# Substitutions in a nanobody against a YlxR domain-containing protein

The target is a YlxR domain-containing protein from Calidithermus: MKPKHVPERMCVACRRRRPKRELLRIVLTSEGPVIDPTGKKPGRGAYVCPDEAECWAEKKLRRFAGAKAATLSQALFTLLGPAVSEKPSS

The starting nanobody, numbered sequentially rather than by an antibody scheme: EVQLQASGGGLVQAGGSLRLSCAASGRTSSTFYTAWFRQAPGKEREFVTAIHLIFGITSYTDSVKGRFTISRDNAKNTVYLEMNSLKPEDTAVYYCATSKYFGTDDLVSPDDYDYWGQGTQVTVSS

Computed backbone of the complex, before any changes:
């Protein structure tokens, strides 16, 4: 049976499209980007690969997070790093 | 791909305890949920319990609540199922399965899981 509609989103870092259920949601708040594991926080959402450490690099996140990219990068490595390989260099 | 090895099954008297293990290998960095399902002879595979490997959120089917505990050791890529107060009705082949799903919702359907282990037999005698 063909799936009729699988919601997909683009990872803000690598720009590849993946099923939304496989991605980690990030919400832009007035204080910067915040990781949203439930998907229920109000606000404009963006998505990032939780399984690709390259996608957590500050450089890859700068277009999305601006000045907060370093903070977001560190939060992602802290959350996901033990489950995936190397931490970022800084 | 991910390979799963379920182990720890055996024969035990009613009221006894067992600990199952589900060891994962291969591309485990893309799987974030692990569940145990079980299948008794002539029955459909049914959900038992699941754990989110990042957030540690667990869920249990009602018939095992208070008796079974799922846990994880991420350093060993292993998920455990502690089964206490076992009943003859718990007799089944126990399968572990993993999913690429990252959200924190319940994943109780076999269709939500991408990779499956071969299973381990649990037999509870009266």
């Amino acid at each position: 049976m063909k799936p009729k509609h699988v919601p997909e989103r683009m990872c803000v870092a690598c720009r590849r499209r993946r099923p939304k259920r496989e991605l980690l949601r990030i919400v832009l708040t007035s204080e910067g980007p915040v990781i949203d594991p439930t998907g229920k926080k109000p606000g404009r959402g963006a998505y990032v690969c939780p399984d690709e450490a390259e996608c957590w690099a500050e450089k890859k996140l700068r277009r999305f997070a601006g000045a907060k990219a370093a903070t977001l990068s560190q939060a992602l490595f802290t959350l996901l790093g033990p489950a995936v390989s190397e931490k970022p260099s800084s | 791909e991910v390979q799963l090895q379920a182990s720890g099954g055996g024969l035990v008297q009613a009221g006894g305890s067992l600990r199952l293990s589900c060891a994962a290998s291969g591309r485990t960095s893309s799987t974030f949920y692990t569940a145990w399902f079980r299948q008794a002879p002539g029955k459909e595979r049914e959900f038992v319990t699941a754990i989110h490997l990042i957030f540690g959120i667990t869920s249990y089917t009602d018939s095992v609540k208070g008796r079974f505990t799922i846990s994880r050791d991420n350093a060993k890529n292993t998920v455990y199922l502690e089964m206490n107060s076992l009943k003859p009705e718990d007799t089944a082949v126990y399968y572990c399965a993993t999913s690429k799903y990252f959200g924190t919702d319940d994943l109780v359907s076999p269709d939500d899981y991408d990779y499956w282990g071969q299973g381990t037999q649990v037999t509870v005698s009266s």

All structures and binding changes described here are computed predictions, and none has been confirmed by measurement.

## Candidate 1: F32Y/F102P

The predicted binding change for F32Y/F102P is a large decrease. In the starting binder, Phe32 of CDR1 rests against target Pro50 and Asp51. Phe102 of CDR3 nestles among target Leu23, Leu24, Pro50 and Leu80, and its backbone hydrogen-bonds to that of target Arg21. The variant cannot be placed reliably on the target. Proline removes both an aromatic ring and a backbone NH, but this pair alone cannot apportion the blame. The starting design remains the current lead.

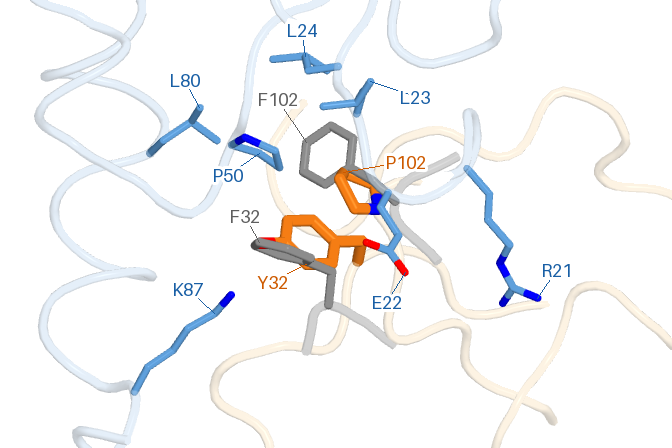
F32Y/F102P, with old side chains in gray, new ones in orange, and target residues including Arg21, Leu24, Pro50 and Leu80 in blue. Dashes in these pictures mark polar contacts in a single prediction; the text follows the consensus of the predictions, so the two can differ.

## Candidate 2: F102E

According to the prediction, F102E makes the binder much worse at holding the target. Again no dependable binding pose emerges. Glutamate brings a charge to a site where phenylalanine lies among target leucines and a proline, and burying it there is probably costly. Phe102 stays.

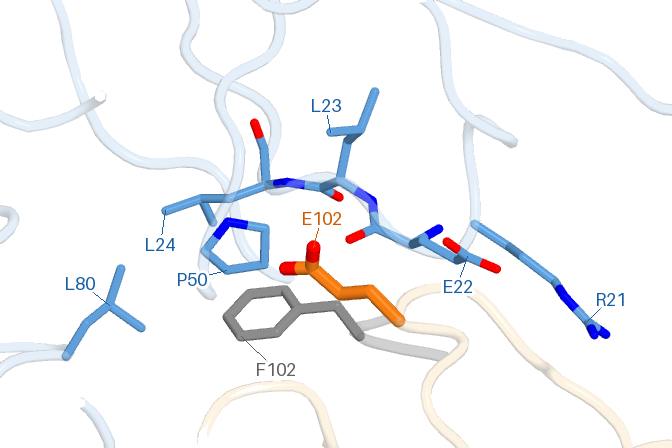
F102E laid onto the earlier design's pose, near target Arg21, Leu23, Leu24, Pro50 and Leu80.

## Candidate 3: F55I

As a result of F55I, predicted affinity toward the target is gained. In CDR2, Phe55 touches target Pro37 and Leu79, whereas Ile55 touches Pro37 and Thr38. Binder Phe102 trades its contact with target Leu23 for Pro37, and binder Ser30 loses its hydrogen bond to target Asp51. The smaller hydrophobic side chain may let both loops settle around Pro37. This candidate becomes the current lead.

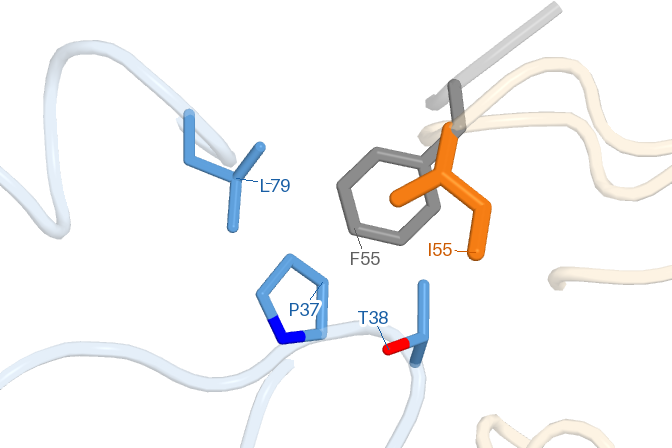
F55I beside target Pro37, Thr38 and Leu79.

## Candidate 4: F32Y

For F32Y alone, the computed change in binding is a steep drop. Tyr32 keeps the contact with target Pro50 but not Asp51, and binder Ile54 parts from target Leu80. Tyrosine adds only a hydroxyl, so the site seems intolerant of extra length or polarity at the ring's tip. The substitution is discarded.

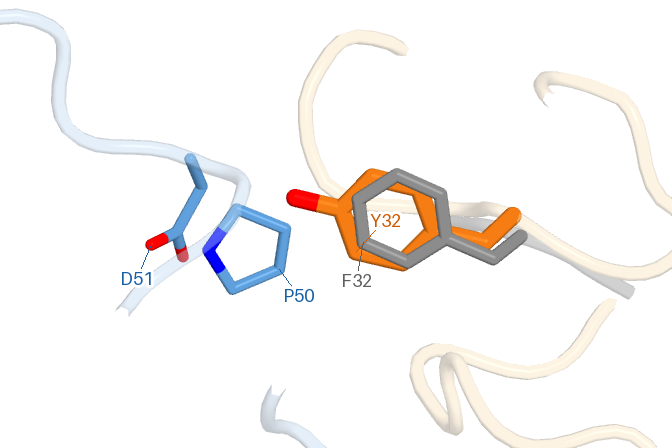
F32Y beside target Pro50 and Asp51.

## Candidate 5: F102N

F102N is predicted to leave the binder far less able to hold the target. Phe102 in the current lead contacts target Leu24, Pro37, Pro50 and Leu80, while the asparagine variant has no trustworthy placement. Since a neutral polar residue fails as glutamate does, the loss of hydrophobic bulk is the likely common cause. The lead is unchanged.

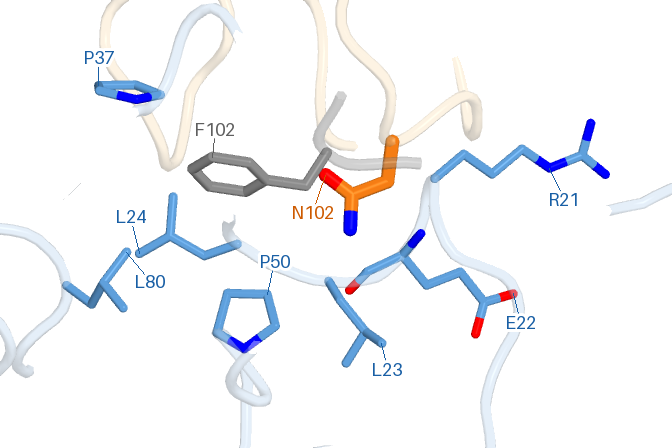
F102N among target residues including Arg21, Leu24, Pro37, Pro50 and Leu80.

## Candidate 6: I54L

With I54L, much of the modelled affinity is lost. Ile54 in CDR2 lies against the target's helical Leu79 and Leu80, but Leu54 meets Ala83 instead. The hydrogen bond from binder Ser30 to target Asp51 returns without making up the difference. These side chains are isomers, which points to branching and shape as the issue. Ile54 is retained.

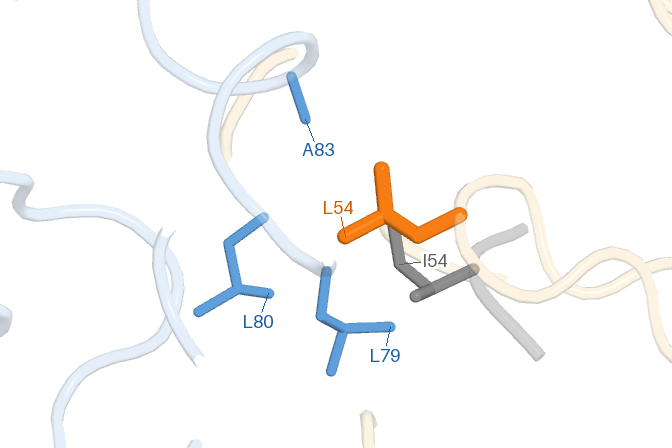
I54L with target Leu79, Leu80 and Ala83.

## Candidate 7: S29G/Y101L

The predicted binding change for S29G/Y101L is an increase. Position 29 in CDR1 only grazes target Asp51 before and after, and Leu101 in CDR3 leans on target Arg21 as tyrosine did. The contacts therefore do not explain the gain, and neither substitution can yet be credited alone. Both are carried into the current lead.

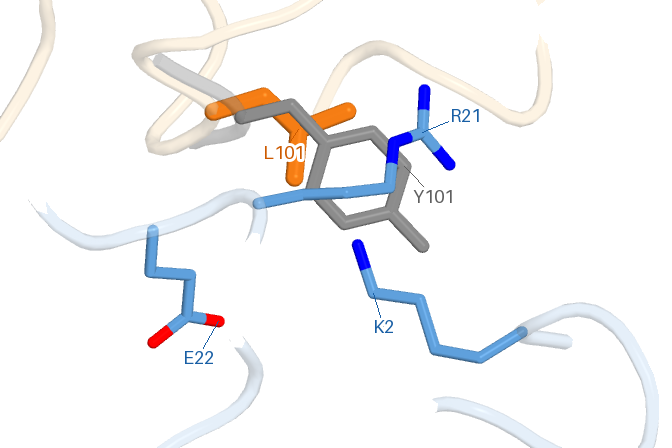
Y101L near target Lys2, Arg21 and Glu22.

## Candidate 8: I55V

According to the prediction, I55V makes the binder about as good as before at holding the target. Valine keeps isoleucine's contact with target Pro37. Both are hydrophobic and branched at the beta carbon, and the extra carbon of isoleucine appears to add little here. The current lead keeps Ile55.

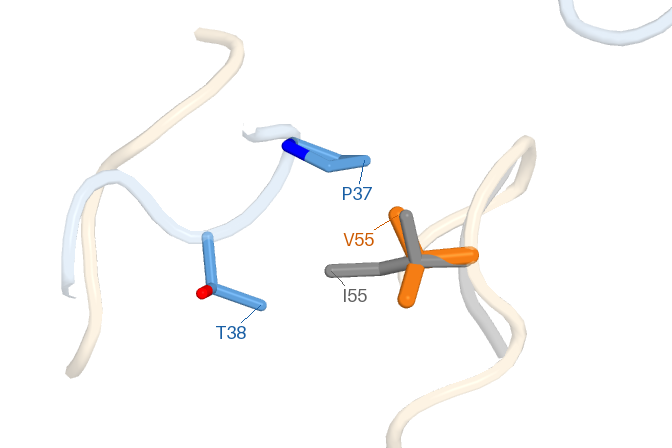
I55V next to target Pro37 and Thr38.

## Candidate 9: F32R

As a result of F32R, computed affinity falls sharply. The phenyl ring that lies on target Pro50 and Asp51 is gone, and the complex no longer has a well-defined arrangement. Arginine could in principle pair with the aspartate, but a flexible, charged chain is apparently a poor replacement for a flat face against proline. Phe32 stays.

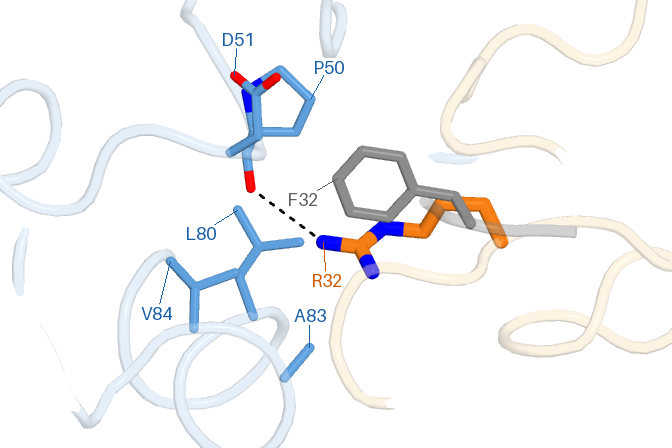
F32R with target Pro50, Asp51, Leu80, Ala83 and Val84.

## Candidate 10: T104D

For T104D, the expected change in binding is essentially none. Thr104 in CDR3 touches target Arg21, whereas Asp104 contacts Thr38 and forms a salt bridge with Lys40. The new charge pair may merely offset the lost contact and the cost of drawing charges out of water. The substitution is not adopted.

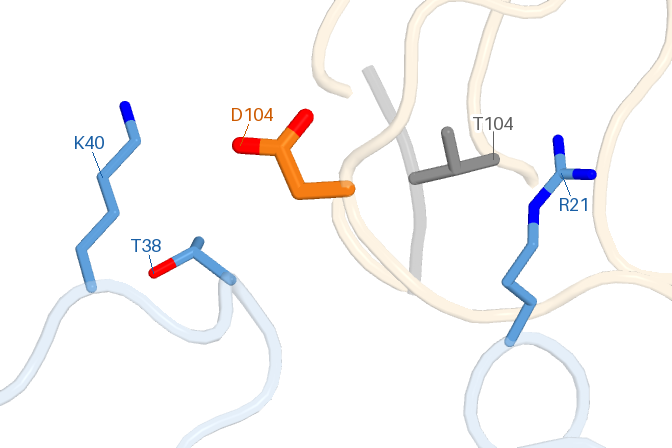
T104D with target Arg21, Thr38 and Lys40.

## Candidate 11: I54L

Applied to the lead that now carries S29G/Y101L, I54L is predicted to make the binder much worse at holding the target. This time Leu54 keeps target Leu80 and reaches Ala83, while binder Phe102 regains target Leu23. Both leucine variants lose target Leu79, suggesting that isoleucine's fit against this helix matters. Ile54 remains.

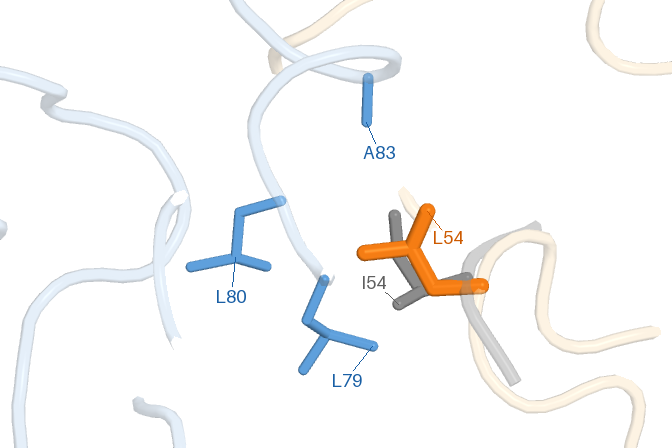
I54L alongside target Leu79, Leu80 and Ala83.

## Candidate 12: Y33N

With Y33N, the binder gains predicted affinity. Neither tyrosine nor asparagine at this CDR1 position makes lasting contact with the target, and a backbone hydrogen bond between binder Gly103 and target Arg21 disappears. The contacts do not account for the improvement, though an effect on the loop bearing Phe32 is conceivable. This candidate becomes the current lead.

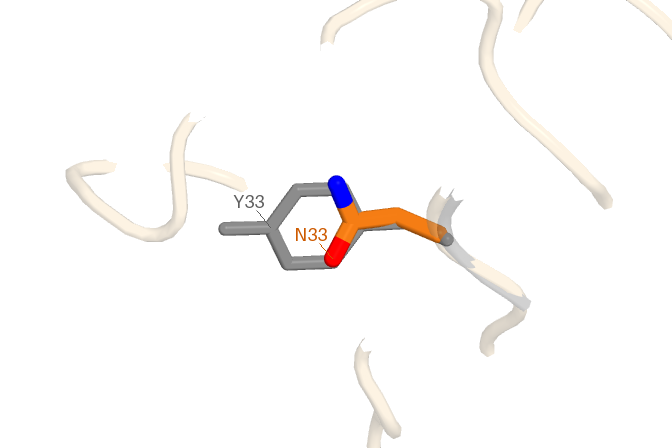
Y33N with the old binder laid onto the new pose, and no target residue near enough to be drawn.

## Candidate 13: F32M

The computed binding change for F32M is a decrease. Methionine still touches target Pro50 and Asp51, and binder Ser30 gains a hydrogen bond to that aspartate. The penalty is milder than with tyrosine or arginine, perhaps because methionine preserves the nonpolar character while lacking the rigid ring. The lead keeps Phe32.

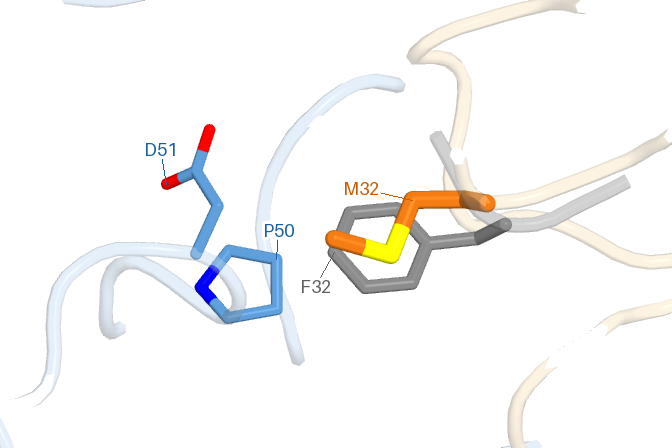
F32M against target Pro50 and Asp51.

## Candidate 14: F32Y

With Asn33 now next door, F32Y is predicted to weaken the binder's hold greatly. Tyr32 rests on target Pro50 and hydrogen-bonds to the backbone of Pro50 and Asp51, and binder Ser30 also touches and hydrogen-bonds to Asp51. Yet, as in candidate 4, the ring's packing against Asp51 is lost and binder Ile54 leaves target Leu80. Added hydrogen bonds seem unable to repay disturbed packing. The lead is unchanged.

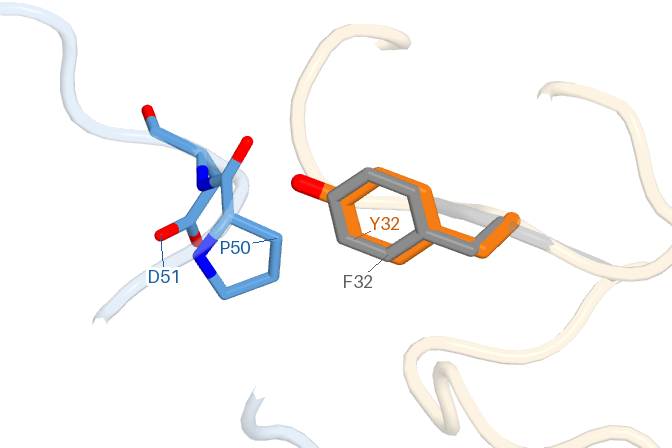
F32Y shown with target Pro50 and Asp51.

## Candidate 15: L101Y

As a result of the reversion L101Y, modelled affinity is neither appreciably gained nor lost. Tyrosine keeps leucine's contact with target Arg21 and adds Glu22, while binder Gly103 and Asp106 gain backbone hydrogen bonds to Arg21. This indifference hints that S29G drove the gain in candidate 7, although the background now differs by Y33N. Leu101 stays in the current lead.

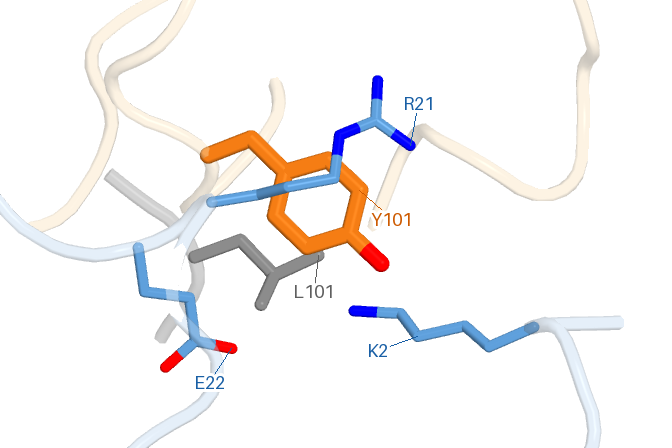
L101Y near target Lys2, Arg21 and Glu22.

## Candidate 16: I55F/D112P

The predicted binding change for I55F/D112P is a large decrease. Phe55 touches target Leu79 as well as Pro37, but the pose shifts and binder Phe102 loses Pro37. In CDR3, proline removes the salt bridge from Asp112 to target Arg21 and makes no stable contact of its own. Candidate 3 suggests that Phe55 is part of the cost, while the share due to D112P is unknown. Neither is kept.

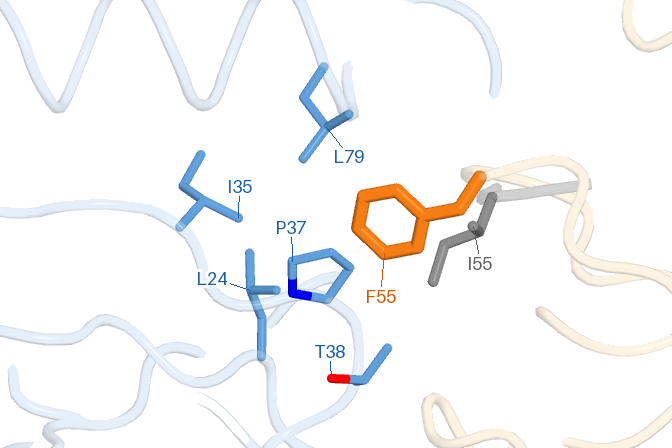
I55F among target Leu24, Ile35, Pro37, Thr38 and Leu79.

## Candidate 17: G29I

According to the prediction, G29I makes the binder worse at holding the target. Like glycine, isoleucine only brushes target Asp51, but binder Ile54 loses its contact with target Leu80. A bulky, branched residue may restrict CDR1 conformations that glycine allows, with consequences for the neighbouring loop. Gly29 is retained.

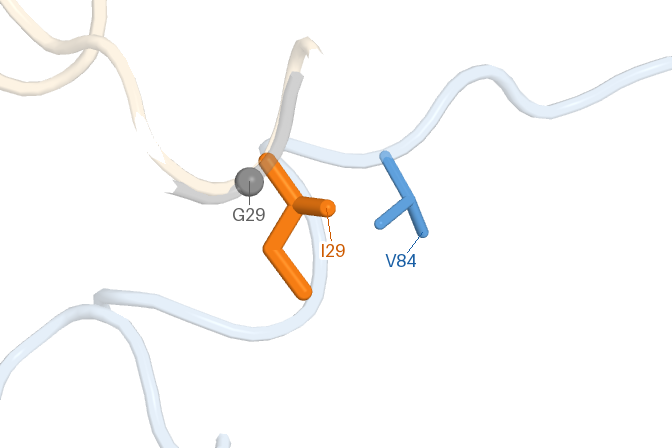
G29I with target Val84.

## The resulting design

The best design overall is candidate 12, which carries S29G/Y33N/F55I/Y101L. It is predicted to bind far better than the starting nanobody, and its interface is modelled with confidence.

Its sequence: EVQLQASGGGLVQAGGSLRLSCAASGRTGSTFNTAWFRQAPGKEREFVTAIHLIIGITSYTDSVKGRFTISRDNAKNTVYLEMNSLKPEDTAVYYCATSKLFGTDDLVSPDDYDYWGQGTQVTVSS

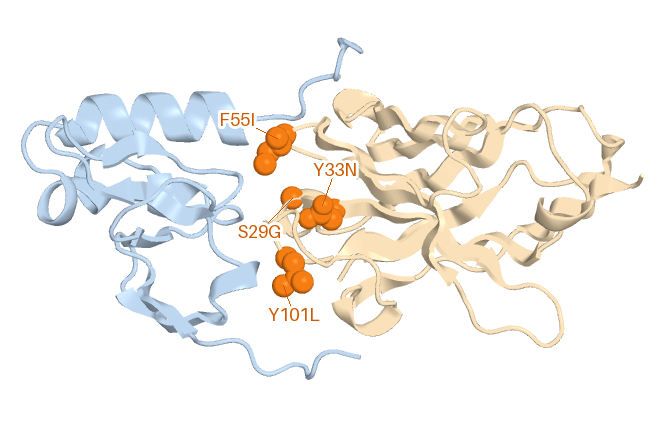
The whole final complex, with the target in pale blue, the binder in pale orange, and side chains that differ from the start as orange spheres.

## What this target wants from a binder

The predictions favor a precisely shaped hydrophobic core. Binder Phe102 sits among target Leu24, Pro37, Pro50 and Leu80 while bonding to the Arg21 backbone, binder Phe32 covers target Pro50 and Asp51, and binder Ile54 fits against target Leu79 and Leu80. Every replacement tried at these positions lowers predicted binding. At binder position 55, compact isoleucine is preferred to phenylalanine, and valine does about as well.

Around this core, binder Arg27 forms a salt bridge with target Glu52, binder Asp112 forms one with target Arg21, and binder Lys100 lies against target Glu22, though none is tested alone. Binder position 101 accepts leucine or tyrosine, and 104 accepts threonine or aspartate. In CDR1, Asn33 and probably Gly29 are favored, apparently for indirect reasons.

The predictions argue against polar or charged residues at binder position 102, tyrosine, arginine or methionine at 32, leucine at 54 and isoleucine at 29. They favor preserving the nonpolar fit over adding hydrogen bonds or salt bridges.